Shaping a minibinder to the surface of TniB

The patch of TniB that concerns us is mostly helical. Valine and leucine side chains offer a nonpolar surface to rest on, while glutamates and an aspartate place negative charge around it. Our target comes from Pseudomonadota, and a 92-residue minibinder covers this patch with its second and third helices and the loop between them.

The target sequence: MPTPIRIVRDRILKQDKGDRAFVELLLMARALGDVGLETLEVACDLILQTGSIAAAIVMNEMRRLSEVARPKTLRSITYTNLANRT

The starting binder: PARSRPIRTARDRRAYAELLARLEPLLARRPDNPDLAKIRIPYRGGRRLLRGGKGVPPHMIARLDEYFEEYRRRNDDPAFDEVLRRLERIRA

Here is the predicted structure of the unmutated complex.
């Protein structure tokens, strides 16, 4: 298990219902597919820089990081595909 | 085995910012390439850390290096050679 994820896990597990909260982070990582583990790792890296460690904060960071999948080019492709064909 | 060496100097942060700036158009050029999806995550994380004035964790640098080497191996794309060269300078 990557070091930043292990540190954040250990801190979350000390919190009330922390085991369930960490399972939800893993389920979100699984839902993100091939980039899920990297997204979780980078989110943990970011959170460790702030010193506030909570599962909700990690999850918000994961959402922000994974939303990079909406570049201007991707939006243009979506519009063009709807308008043209295929 | 010591491995955590944060990038703290103004020079190292500037070199990392230049790396990300060069990486941005390369990522935009191939939005559908699955080998780039993993690179976009530490790219975005790195941009956030630089805006916040924070150090860049060594794990993020090591992940970028791993993903760039894998991308270059699977995709004949010499445009990434300069990005790899800049990353090596940061790691040294």

All structures and outcomes here are computed predictions, plausible but unverified by measurement. At each step we change the baseline, meaning the best binder so far, and compare the result with it.

The R63→F form of the binder is predicted to grip the target less tightly. The arginine, on the third helix, makes salt bridges with the target's E38 and E41. Phenylalanine has no charge to offer these acids, which may be why the variant cannot be placed reliably on the target. We keep arginine.

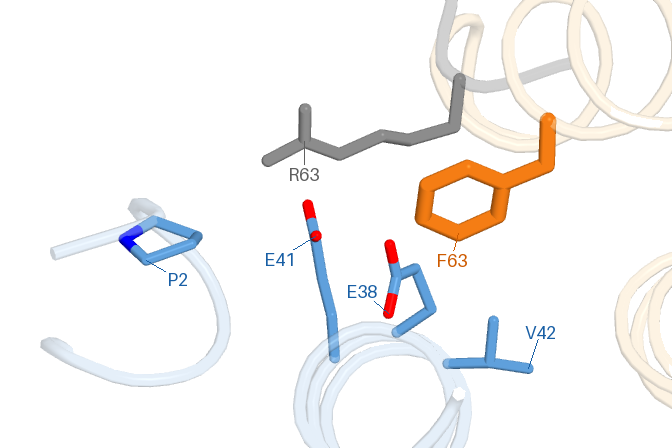
R63→F, with the old side chain gray, the new one orange, and target residues P2, E38, E41 and V42 blue. Each close-up shows one of several predicted models, with close polar atoms joined by dashes; only those that persist from model to model count as bonds in the text.

Now take the binder carrying G45→A/R48→A, which is expected to bind far less well than the baseline. On the second helix, G45 grazes the target's V42, L46 and L65, and R48 pairs with the target's E61. The variant has no dependable binding arrangement. Crowding by the added methyl or loss of the long side chain could be responsible.

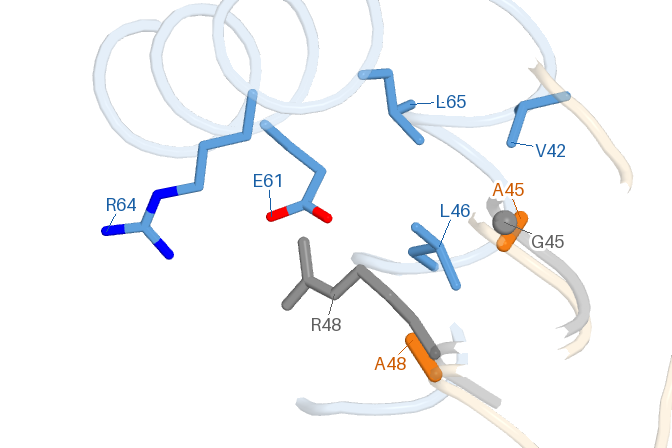
G45→A/R48→A beside target residues V42, L46, E61, R64 and L65.

With R48→Y, the binder is predicted to bind about as before, so the baseline stays. Arginine pairs with the target's E61 but also sits near its positive R64. Tyrosine instead lies against the target's L46, R64 and L65, and the binder shifts. New packing and less repulsion may make up for the lost salt bridge.

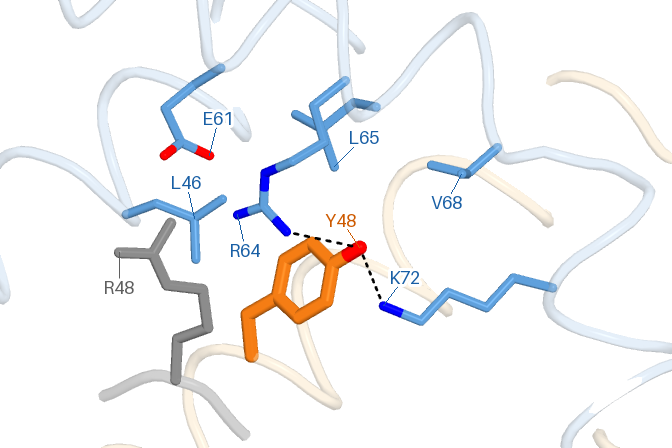
R48→Y among target residues including L46, E61, R64 and L65.

D32→G/G55→P is worth a look, because it greatly improves predicted binding. Both changes lie in loops. Position 32 has no lasting target contact, and position 55 only brushes the target's Q49, before and after. Nearby, though, the binder's K54 now rests on that Q49 and hydrogen-bonds to its backbone, while the binder's L49 reaches the target's D45. Proline may steady the loop, but we cannot divide the credit. Both changes enter the baseline.

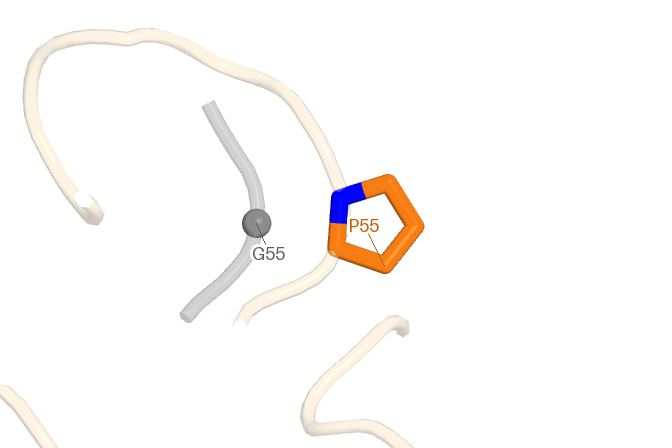
G55→P, with no target residue close enough to be drawn.

Compared with this baseline, the binder carrying R40→K/R47→K shows a loss of predicted affinity. Both changes preserve charge. Position 40 has no stable contact either way, and position 47 gives up a faint touch on the target's T86. Elsewhere, the binder's K54 loses its hydrogen bond, its R48 leaves the target's L46, and its M60 replaces its L49 against the target's D45. The cost may be indirect, and the arginines stay.

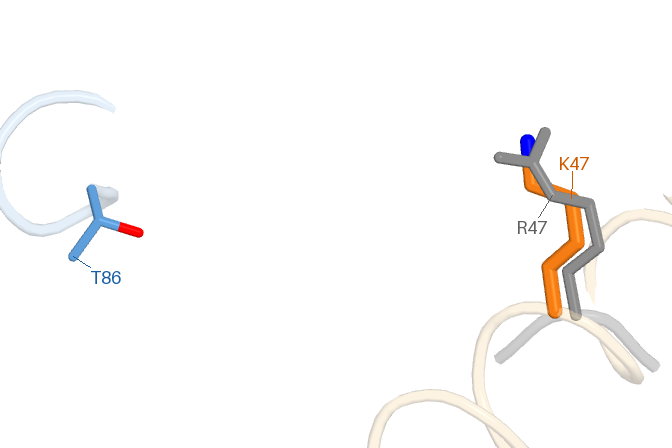
R47→K with target residue T86.

The I61→V form is predicted to grip the target more tightly. Neither side chain at this third-helix position keeps contact with the target. The binder's M60 gains contact with the target's D45, while its L49 loses that contact and its K54 loses the hydrogen bond. The same shifts accompany a loss in the previous step, so they don't explain this gain. V61 joins the baseline.

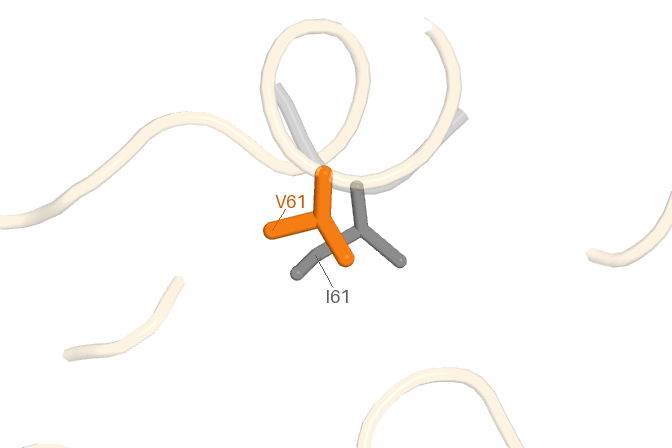
I61→V, with no target residue near enough to be drawn.

Next comes the binder carrying L49→S/M60→H, which falls far below the baseline in modelled binding. The leucine lies against the target's L46 and Q49, and the methionine against its V42 and D45. Serine holds no contact, and histidine merely skims the target's D34 and V35, with the binder sitting differently altogether. Two polar replacements probably remove packing that holds it in place.

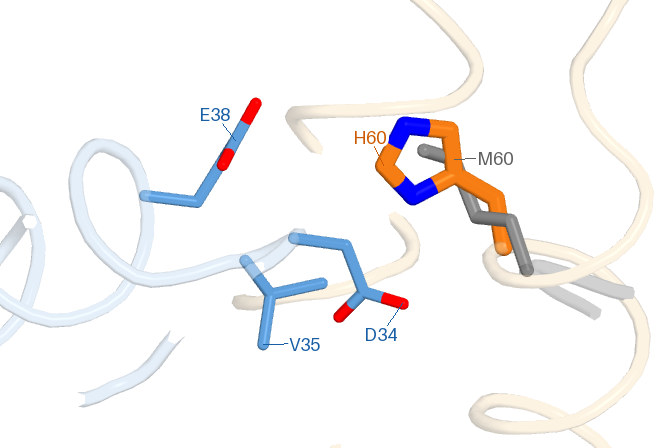
M60→H near target residues D34, V35 and E38, with the old binder laid onto the new pose.

Given I41→V/L49→V, the binder is expected to bind far less readily. Valine at 41 retains isoleucine's contacts with the target's E38, T39 and V42. Valine at 49 still meets the target's Q49 but no longer reaches its L46. That suggests length matters at 49, although either shortening could contribute.

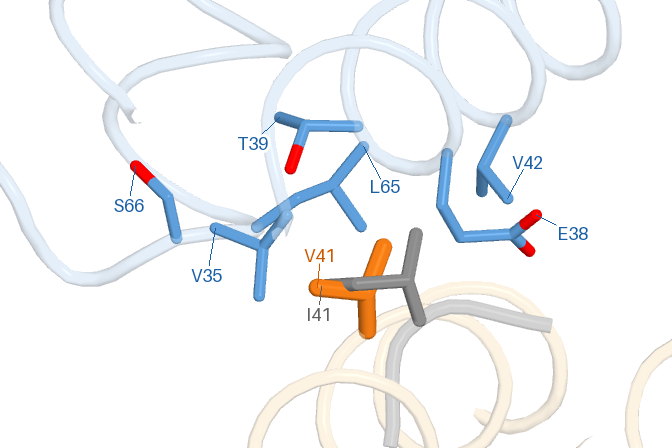
I41→V among target residues including E38, T39 and V42.

A37→I/R44→E deserves a look, because it severely impairs predicted binding. The binder's R44 hydrogen-bonds to the backbone of the target's L65 and forms a salt bridge with its E67. Glutamate touches the target's L65 and V68 but makes neither bond. Position 37 moves from the edge of the target's V35 onto its A69, and the binder shifts, giving up some packing on the target's E38 and T39. Reversing a charge near an acid is a plausible cause, though the bulkier isoleucine may share the blame.

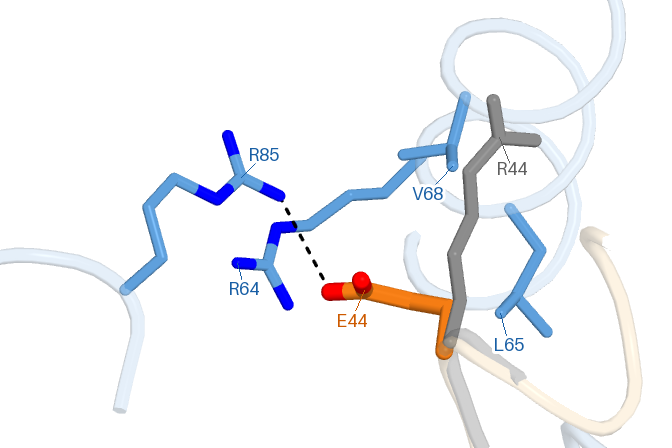
R44→E near target residues R64, L65, V68 and R85, with the old binder laid onto the new pose.

Against the baseline, the binder carrying G45→Y/R63→Y shows a large loss of computed affinity. One ring lands where glycine lies close to the target, and the other replaces the arginine that pairs with the target's E38 and E41. No trustworthy complex emerges, perhaps through both crowding and lost charge pairing.

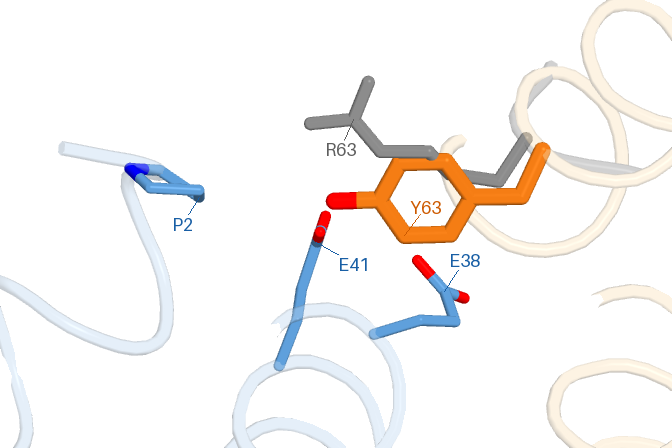
R63→Y near target residues P2, E38 and E41, with the variant laid onto the earlier design's pose.

The K38→A/R48→P form is predicted to hold the target far less tightly. In the baseline, the lysine rests on the target's V35, and the arginine meets its L46 and E61. The variant's placement is uncertain. Since tyrosine is tolerated at 48, a lost salt bridge seems too little to explain this. Proline may disrupt the second helix, and losing the lysine may add to the cost.

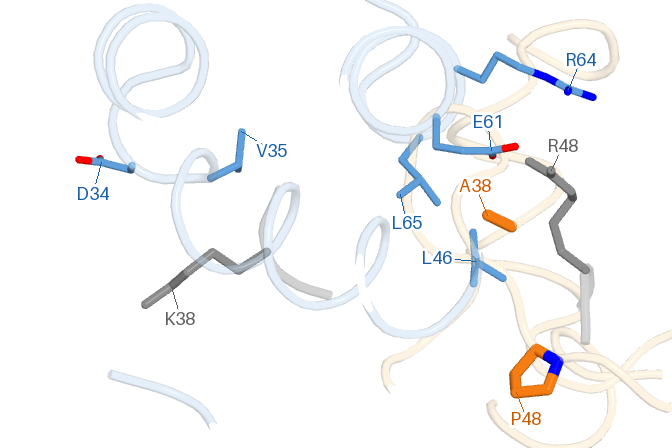
K38→A/R48→P near target residues including V35, L46 and E61, with the variant laid onto the earlier design's pose.

Consider the binder carrying P25→R/M60→F, which greatly underperforms the baseline in predicted binding. Position 25, on the first helix, makes no regular target contact in either form. Phenylalanine covers the target's V42 and D45 as methionine does, but the binder's K38 and R63 lose their packing against the target's V35 and E38, respectively. A rigid ring may fit less well, or the change at 25 may disturb the fold.

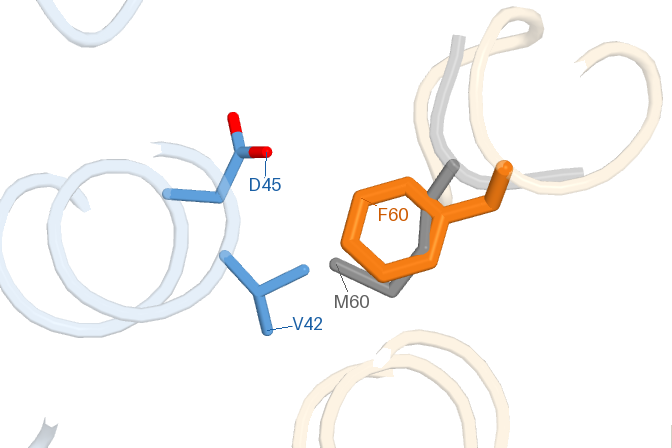
M60→F against target residues V42 and D45.

With G45→V, the binder is modelled as binding far less readily. Glycine lies just within reach of the target's V42, L46 and L65, and with valine there is no convincing fit. This change stands alone, and it agrees with the paired changes to alanine and tyrosine. The helix probably runs too close to the target here to admit a side chain, even a nonpolar one.

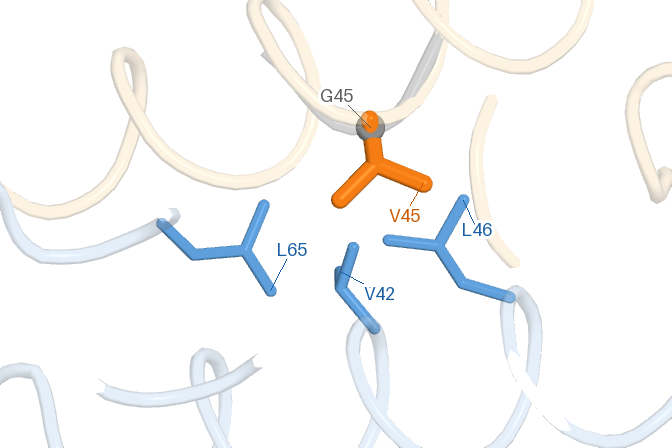
G45→V near target residues V42, L46 and L65, with the variant laid onto the earlier design's pose.

I41→N/L49→Y merits a look, because it sharply weakens expected binding. The isoleucine sits against the target's E38, T39 and V42, and the leucine against its L46 and Q49. The variant cannot be positioned with any assurance. Asparagine may be too polar for the first site, or tyrosine too large for the second.

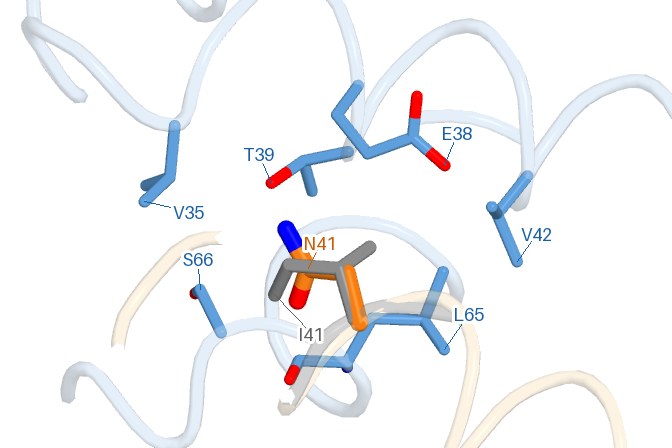
I41→N near target residues including E38, T39 and V42, with the variant laid onto the earlier design's pose.

Relative to the baseline, the binder carrying K54→T shows a loss of predicted affinity. This loop lysine leans on the target's T50, whereas threonine touches and hydrogen-bonds to its Q49. The binder's K38, I41 and L49 gain contacts, but its H59 and M60 no longer press against the target's D45. An added hydrogen bond apparently need not repay packing lost elsewhere.

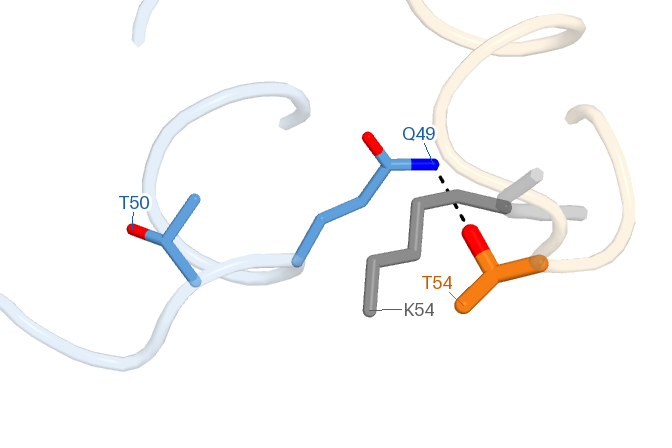
K54→T beside target residues Q49 and T50.

The R63→A form is expected to grip the target far less tightly. Alanine can supply neither the salt bridges to the target's E38 and E41 nor the long stem that lies along that E38, and no reliable arrangement is found. With phenylalanine also losing ground here, bulk alone seems no substitute for positive charge.

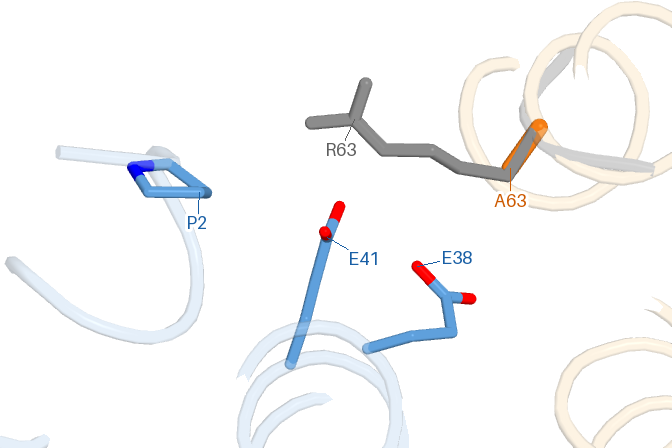
R63→A near target residues P2, E38 and E41, with the variant laid onto the earlier design's pose.

Then we have the binder carrying R3→P/R63→A, which trails the baseline by a wide margin in computed binding. The binder's R3 lies in a loop without sustained target contact, while its R63 pairs with the two target glutamates. Again the placement is unresolved. R63→A is very costly by itself, so we learn little about the proline.

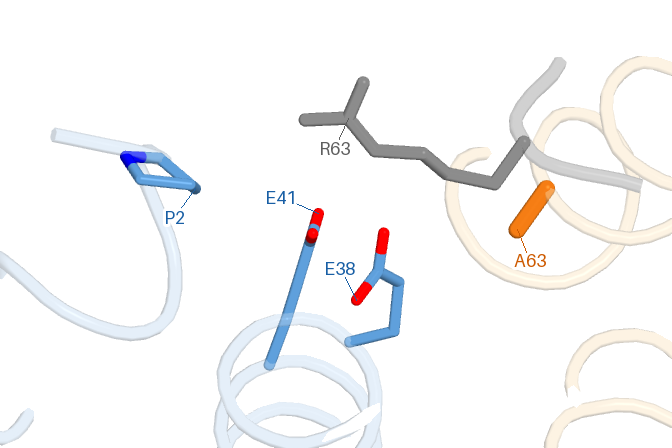
R63→A with target residues P2, E38 and E41.

Carrying P57→V, the binder is predicted to bind far less readily. The loop proline rests on the target's D45, and valine keeps that contact and adds the target's Q49. However, the binder's M60 trades the target's D45 for its L46, and the binder's K38 and R48 come away from the target's V35 and L46. Proline's rigidity may help align the helices on either side.

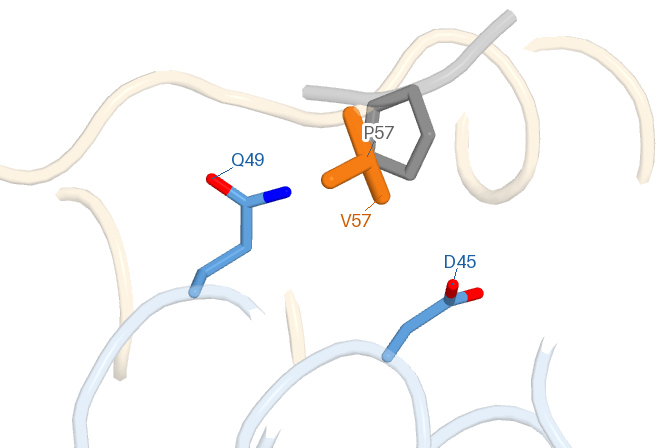
P57→V beside target residues D45 and Q49.

The best design of the series therefore carries D32→G/G55→P/I61→V. It is predicted to bind far better than the starting binder, and its interface is modelled with confidence.

Its sequence: PARSRPIRTARDRRAYAELLARLEPLLARRPGNPDLAKIRIPYRGGRRLLRGGKPVPPHMVARLDEYFEEYRRRNDDPAFDEVLRRLERIRA

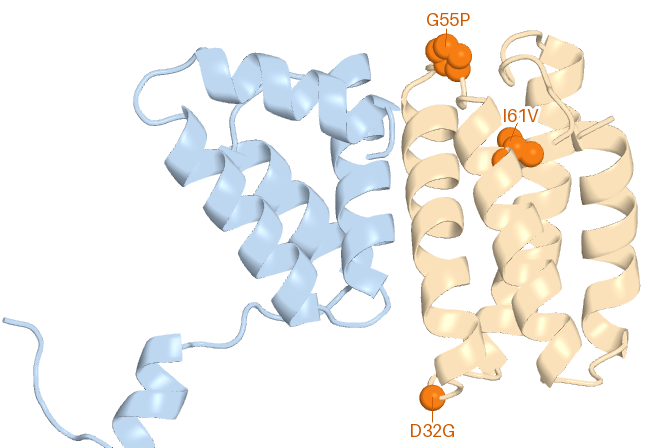
The whole final complex, with the target pale blue, the binder pale orange, and side chains that differ from the start as orange spheres.

So what does this surface want? The predictions favor long, positive side chains facing its acids, most clearly the binder's R63 against the target's E38 and E41, and probably the binder's R44 against the target's E67. Binder position 48 accepts either arginine or tyrosine. The binder's H59 and Y67 also hydrogen-bond to the target's D45 and E38, respectively, though no step tests them.

Around the target's V42 and L46, the predictions favor the binder's nonpolar I41, L49 and M60, on the evidence of paired changes, with glycine at 45 allowing a close approach. In the binder's loops they favor keeping K54 and P57 and adding G32 and P55 together. That pair, like V61 in the third helix, improves predicted binding with little or no direct contact.

The things to avoid, by the same predictions, are a side chain at binder position 45 and loss of the charge at 63. Less certainly, they also include an acid at 44, proline at 48, and shorter, polar or aromatic replacements in the nonpolar centre.